The target was the arginine repressor of an Acidobacteriota bacterium, possibly a single domain of it. The site lay where a β-sheet meets a helix and neighbouring loops, offering nonpolar, polar and charged groups. The binder was an 88-residue miniprotein.

Target sequence: MNLDEAILSHLSRRPITEQADLLALLKTEGYDLTLSTLSRHFKKLNVRKEDGRYQRMRPAAVPTHPFTLQKVPPILIVVKTTPGFAQPMALALDQAALPSLAGTIAGDDTIFLAPREAALLDRLEQEVRGRLAMGL

Starting binder: MSRRERRRAIRRILRLFEELRRAALRAARESGDPEEAQKLFQAVTRARQAFLDSARESERGDDDDVVVSNRLRFGDNKPSIHFRMRLN

Folding the sequences together gives this model.
């Protein structure tokens, strides 16, 4: 059984509330690892503490939020998405520090994005599509 | 950012808002939905005014606000609108 399978097996069989406890269990089974190595595996496996215990959070079936994108020359991109998600999506786009982005206006299901100048509209579209494809 | 640079950035963003307003109106007219057109036009118009108000009220902050943002409300049961604009 490889290390990742052993980690997930323990997490499925019992509530593990501290990484050190899991480390100790793995060491009794002959795995030789450090706490930092275990933490790195948790990140790879998308394991987080939820409801007081470590468990695998499926990335799931999570689509990136479904969206449509329309350019409206010379300076507007309109993104439509799931109601309730426009504002967090717009915040994430702004925080991504996209070089061509001047700013956003976001309601419930609609985001307007403006480039720093009209000549950057196509580049901004590429940046936004690229960022949204990476997931939010 | 000097006060002169800040004023210049604010003027550029106000021109950007005017271009956004025109583009939103065109997009809404192309959709064929007059209520959508009104919502888009109102959103940009109100965001522009809120941006101007926020930029004028800001004291000379220590980091000279590189982002101007606000939350706009359109009524008790209507979703709010947030805007964020970078000055640099």
């Amino acid at each position: 059984m490889n290390l990742d399978e052993a980690i997930l097996s323990h997490l499925s069989r019992r509530p593990i509330t501290e990484q050190a406890d899991l480390l100790a269990l793995l060491k009794t089974e002959g795995y030789d690892l450090t706490l930092s190595t275990l933490s790195r595996h948790f990140k790879k496996l998308n394991v987080r503490k939820e409801d007081g215990r470590y468990q695998r959070m499926r990335p799931a079936a999570v689509p990136t939020h479904p969206f449509t994108l329309q350019k409206v020359p010379p300076i507007l991109i309109v993104v439509k998405t799931t109601p309730g998600f426009a504002q967090p999506m717009a915040l994430a786009l702004d925080q991504a520090a996209l070089p061509s982005l001047a700013g956003t206006i976001a309601g419930d299901d609609t985001i307007f994005l403006a480039p720093r100048e009209a000549a950057l509209l196509d580049r901004l579209e590429q940046e936004v599509r690229g960022r949204l494809a990476m997931g939010l | 950012m000097s006060r002169r640079e800040r004023r210049r950035a604010i003027r550029r963003i106000l021109r950007l808002f005017e271009e956004l307003r025109r583009a939103a109106l065109r997009a809404a007219r192309e959709s064929g939905d007059p209520e959508e057109a009104q919502k888009l036009f109102q959103a940009v118009t109100r965001a522009r005014q809120a941006f101007l108000d926020s930029a004028r009220e800001s004291e000379r902050g220590d980091d000279d606000d590189v982002v101007v943002s606000n939350r706009l409300r359109f009524g008790d049961n209507k979703p709010s609108i947030h805007f964020r604009m970078r000055l640099n």

All structures and binding verdicts here were computed, and none was tested by experiment. Each design mutated the incumbent, the best binder up to that point. The first incumbent, the starting binder, could not be placed on the target with confidence.

Introducing p.Glu30Gln + p.Phe83Tyr + p.Arg84Ile into the binder lowered its predicted affinity. The first mutation lay in helix 1, the others in strand 2. The pose remained uncertain, so contacts offered no explanation.

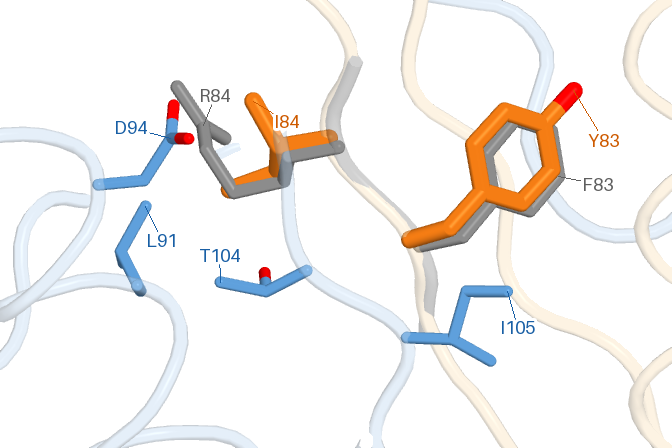
Mutations p.Phe83Tyr + p.Arg84Ile near target Leu91, Asp94, Thr104 and Ile105, with the old binder overlaid on the new pose (old side chains gray, new orange, target blue). Here and below, any dashes link polar atoms that lie close in one sampled model; the description keeps to bonds found in a majority of the models.

When p.Phe17Tyr + p.Leu40Asp + p.Ala47Thr was introduced, the computed verdict was impairment. All three made the helices more polar, but again there was no reliable pose to interpret.

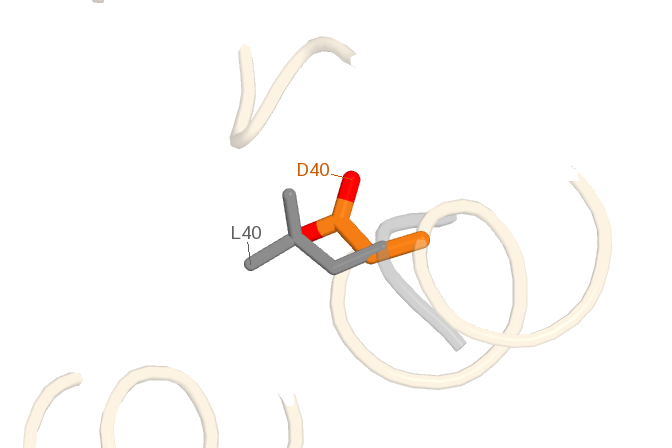
Mutation p.Leu40Asp, with the old binder overlaid on the new pose and no target residue near enough to draw.

In this binder, p.Leu20Met + p.Ala43Leu + p.Met85Phe greatly boosted predicted binding. A defined pose emerged. Met20 in helix 1 lay against target Ile75, Leu76, Ile105 and Ala114; Leu43 in helix 2 against target Ile105, Thr110 and Phe112; and Phe85 in strand 2 against target Gly103 and Ile105. Together they probably buried a continuous nonpolar patch, though none could be credited alone. This design became the incumbent.

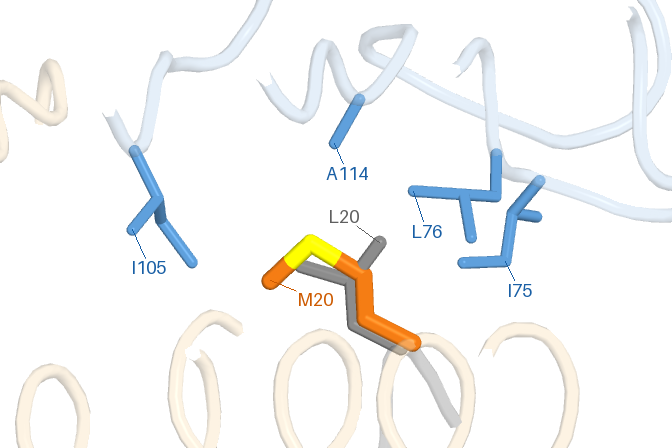
Mutation p.Leu20Met beside target Ile75, Leu76, Ile105 and Ala114, with the old binder overlaid on the new pose.

Introducing p.Ser80Gln + p.His82Leu weakened modelled affinity. The binder's loop residue Ser80 had hydrogen-bonded to target Gln87 through both backbone and side chain; glutamine kept only the backbone bond. Leu82 in strand 2 preserved the histidine's contacts, and binder Arg84 gained a salt bridge to target Asp94. The lost serine bond may have outweighed that gain.

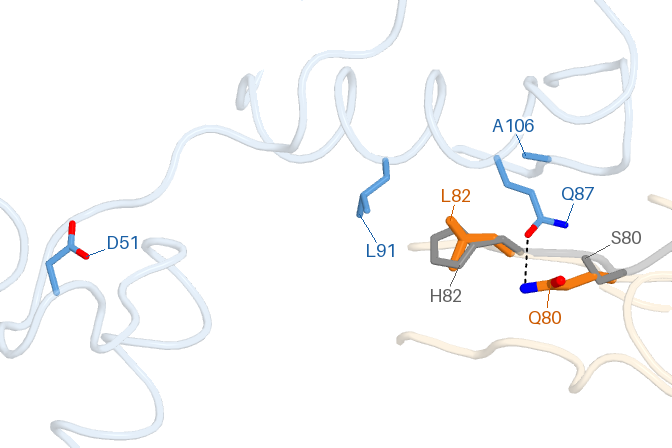
Mutations p.Ser80Gln + p.His82Leu near target Gln87, Leu91 and Ala106.

With p.Ala23Met + p.Lys39Asn, the prediction was impaired binding. In helix 1, Met23 extended the alanine's contact with target Val72 and Leu76 to the residues between them, but binder Met20 lost target Ile75 and Ala114. In helix 2, Asn39 escaped the lysine's proximity to the like-charged target Lys80 yet forfeited its salt bridge to target Asp109. Either crowding or the missing ion pair could have been responsible.

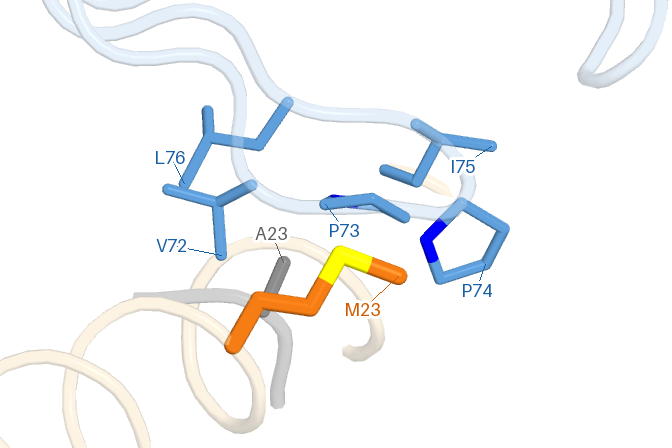
Mutation p.Ala23Met beside target Val72, Pro73, Pro74, Ile75 and Leu76.

The pair p.Ser69Thr + p.Arg84Met reduced predicted binding. Binder loop position 69 had no lasting target contact either way. Met84, like arginine, rested on target Asp94 and paired its backbone with target Thr104. Binder His82 gained contacts, including a hydrogen bond to Asp94, while binder Ala23 lost target Val72. These mixed shifts left the decline unexplained.

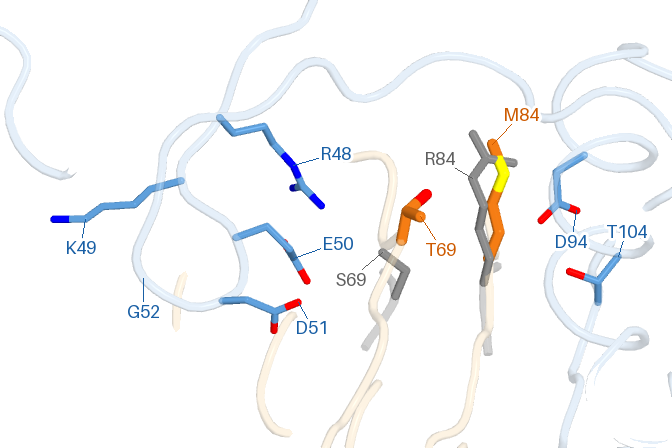
Mutations p.Ser69Thr + p.Arg84Met with target Arg48 to Gly52, Asp94 and Thr104.

Introducing p.Ser69Leu + p.Asn70Leu + p.Arg84Phe sharply lowered predicted affinity. The model no longer settled on a pose. Two polar loop residues without stable target contacts had turned hydrophobic, as had the arginine beside target Asp94, and their effects could not be separated.

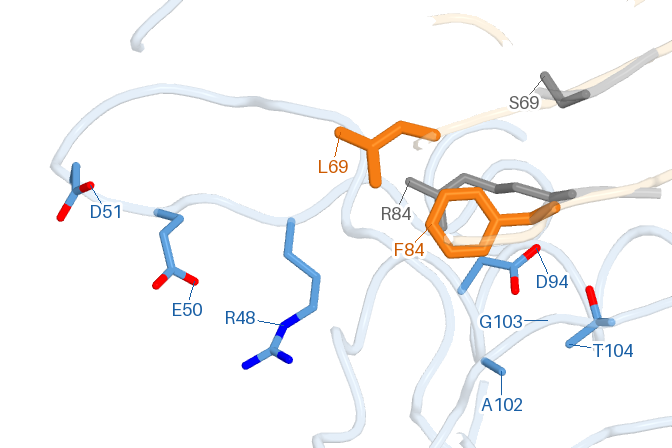
Mutations p.Ser69Leu + p.Arg84Phe with target Arg48, Glu50, Asp51, Asp94 and Thr104.

For p.Glu19Asp + p.Asn70Phe + p.Arg84Tyr, the computed verdict was severe impairment. The pose again became uncertain. Binder Glu19 in helix 1 had leaned on target Ile75, which the shorter aspartate might not reach. This design also shared with the previous one a hydrophobic residue at binder position 70 and a large aromatic at 84, making both suspect.

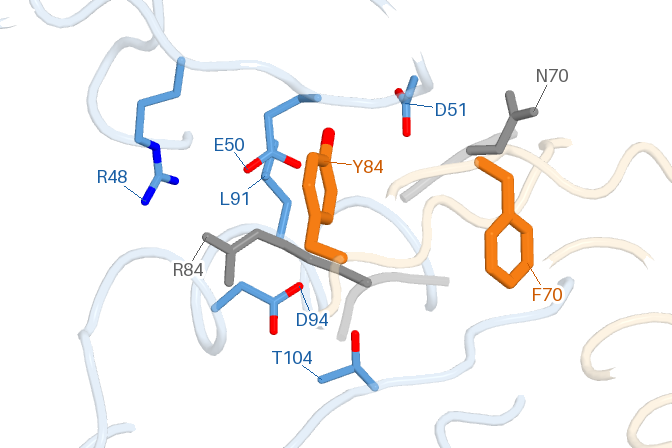
Mutations p.Asn70Phe + p.Arg84Tyr, overlaid on the incumbent's pose, with target Arg48, Glu50, Asp51, Asp94 and Thr104.

In this binder, p.Asp65Glu + p.Arg84Gln left predicted binding essentially unaltered. Position 65 in strand 1 stayed out of steady contact, and Gln84 retained the packing on target Asp94 and the backbone bond to target Thr104. Binder Leu40 gained target Thr110 and binder His82 bonded to Asp94, while binder Leu43 lost target Phe112. The charge at 84 appeared dispensable, and the incumbent stayed.

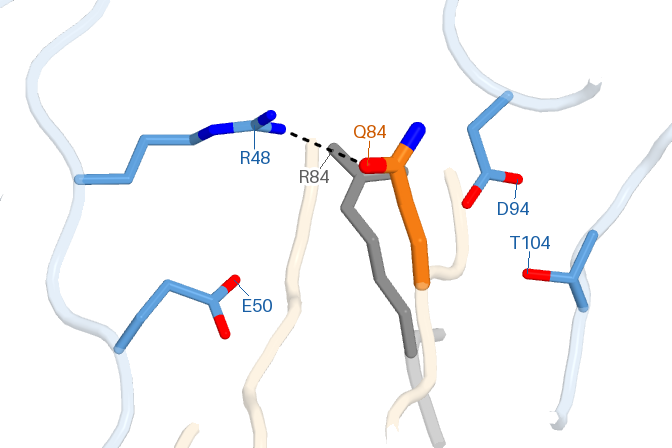
Mutation p.Arg84Gln with target Arg48, Glu50, Asp94 and Thr104.

Introducing p.Phe83Val raised predicted affinity. The phenylalanine had lain on target Ile105, whereas valine only grazed target Thr104. Binder His82 gained a hydrogen bond to target Asp94, although that bond had appeared before without an overall benefit. The smaller, β-branched residue perhaps let strand 2 sit better against the target's sheet. This design became the incumbent.

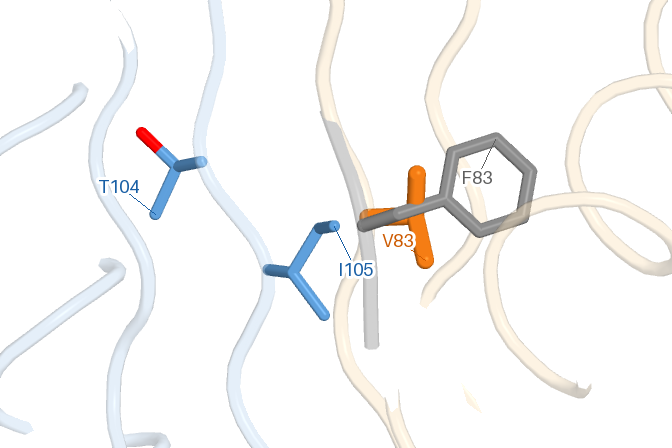
Mutation p.Phe83Val beside target Thr104 and Ile105.

When p.Glu19Val + p.Phe85Tyr was introduced, the modelled result was a large impairment. Val19 still touched target Ile75, but Tyr85 exchanged target Ile105 for Ala102 while keeping Gly103, and binder Met20 lost target Ala114. A hydroxyl may have been costly in these nonpolar surroundings, though the valine could also have contributed.

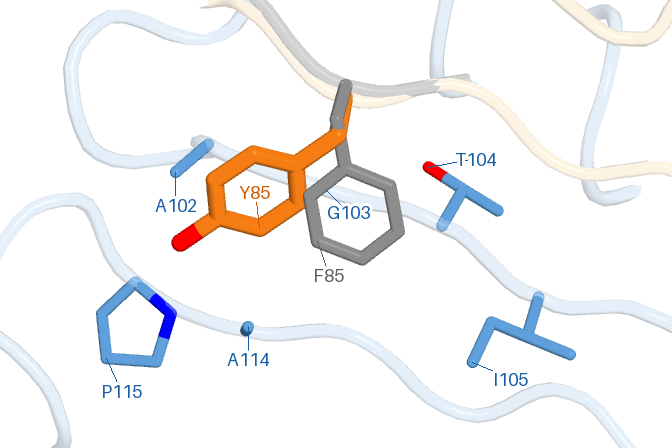
Mutation p.Phe85Tyr beside target Ala102 to Ile105, Ala114 and Pro115.

The helix 2 pair p.Leu40Val + p.Ala47Tyr greatly reduced predicted binding. Binder Leu40 had covered target Phe112, and binder Ala47 had sat against target Ile105; afterwards no dependable pose remained. Tyrosine plausibly overfilled a space suited to a methyl group, while valine offered less reach and a poorer helix propensity.

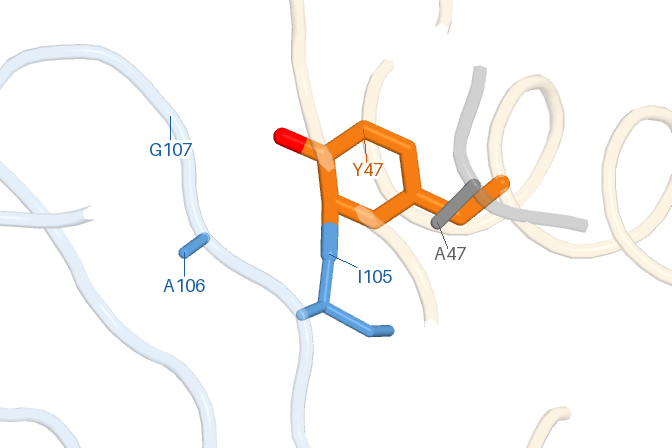
Mutation p.Ala47Tyr near target Ile105, Ala106 and Gly107.

Introducing p.Arg84His kept predicted affinity about level. Histidine preserved the contact with target Asp94 and the backbone bond to target Thr104. Like glutamine, it suggested that this position served largely through its main chain and accepted several polar side chains. The incumbent kept its arginine.

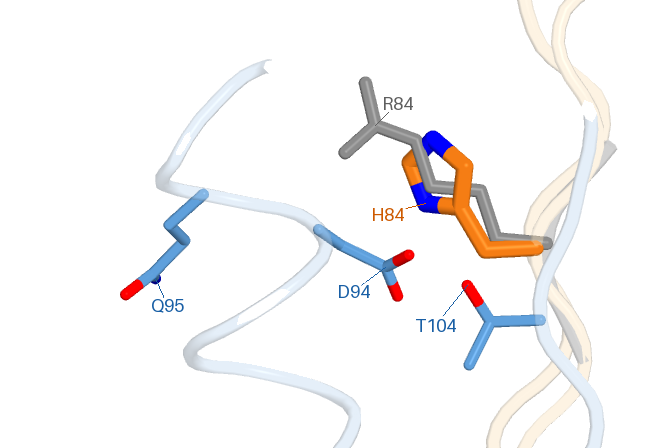
Mutation p.Arg84His beside target Asp94, Gln95 and Thr104.

With p.Met20His + p.Phe85Tyr, the computed verdict was heavy impairment. Binder Met20 had spanned target Ile75, Leu76, Ile105, Phe112 and Ala114; histidine reached only Leu76 and Phe112. A rigid, polar ring probably fitted this hydrophobic hollow poorly. Tyr85 kept target Gly103 and Ile105 this time, and its share of the loss was unknown.

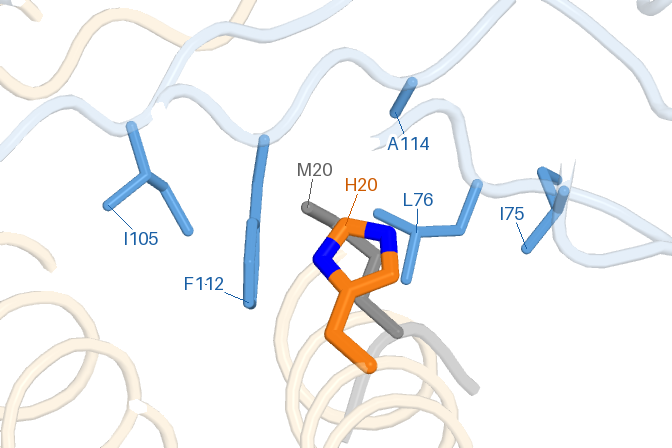
Mutation p.Met20His among target Ile75, Leu76, Ile105, Phe112 and Ala114.

In this binder, p.Ala24Leu + p.His82Arg boosted predicted binding. In helix 1, Leu24 added target Leu76 to the alanine's contact with target Phe112. Arg82 kept the packing on target Gln87 and the backbone bond to target Ala106, turned the hydrogen bond with target Asp94 into a salt bridge, and reached target Leu91 and Thr104. These combined gains apparently outweighed packing lost by binder Met20 and Ala23. This design became the incumbent.

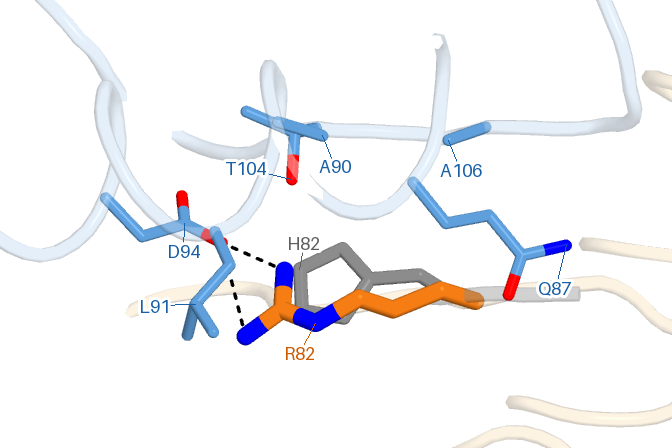
Mutation p.His82Arg among target Gln87, Leu91, Asp94, Thr104 and Ala106.

Introducing p.Val44Leu made little difference to expected affinity. Both residues touched target Phe112 from helix 2. Binder Leu16 gained target Ala114 while binder Met20 lost target Ile105, so the extra bulk seemed merely to redistribute packing. The incumbent stayed.

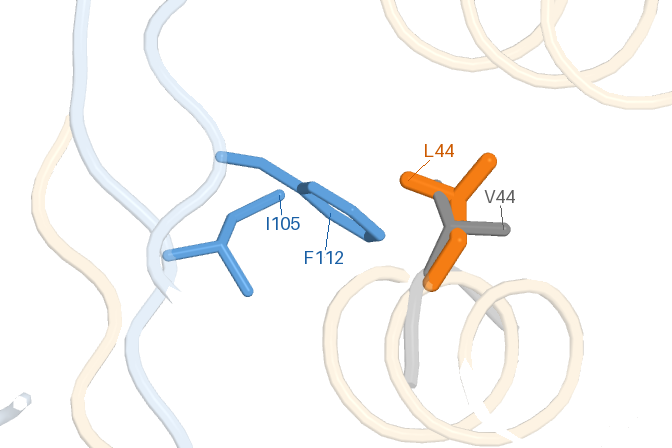
Mutation p.Val44Leu beside target Ile105 and Phe112.

The best design overall therefore carried p.Leu20Met + p.Ala24Leu + p.Ala43Leu + p.His82Arg + p.Phe83Val + p.Met85Phe. It had a confidently modelled interface and far better predicted binding than the start.

Final binder: MSRRERRRAIRRILRLFEEMRRALLRAARESGDPEEAQKLFQLVTRARQAFLDSARESERGDDDDVVVSNRLRFGDNKPSIRVRFRLN

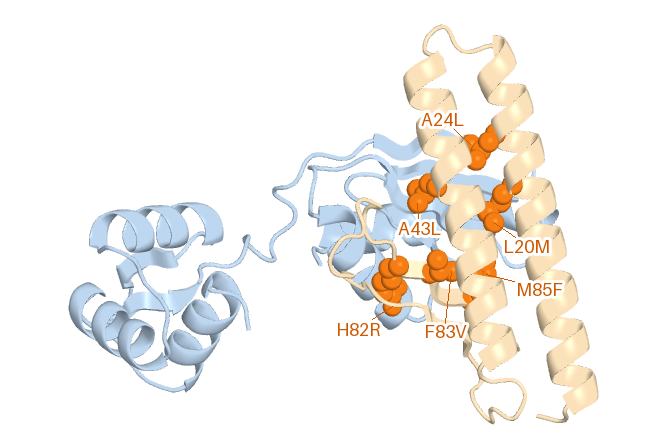
The final complex, with the target pale blue, the binder pale orange and side chains differing from the start as orange spheres.

The predictions favored, above all, nonpolar cover for target Ile75, Leu76, Ile105 and Phe112. In the binder, this came chiefly from a flexible methionine at 20, leucines at 24, 40 and 43, phenylalanine at 85 and a small alanine at 47. They also favored a strand paired with the target's backbone at Ala102, Thr104 and Ala106, bearing a compact valine at 83, an arginine at 82 to meet target Asp94, and a polar residue at 84. At the rim, binder Ser80 bonded to target Gln87, and binder Glu36 and Lys39 formed salt bridges with target Lys80 and Asp109, respectively.

The features to avoid were less certain, since each arose alongside other mutations: polar rings at binder positions 20 and 85, bulk at 23 or 47, hydrophobic residues in the loop at 69 and 70, large aromatics at 84, and removal of the polar contacts made by binder Lys39 and Ser80.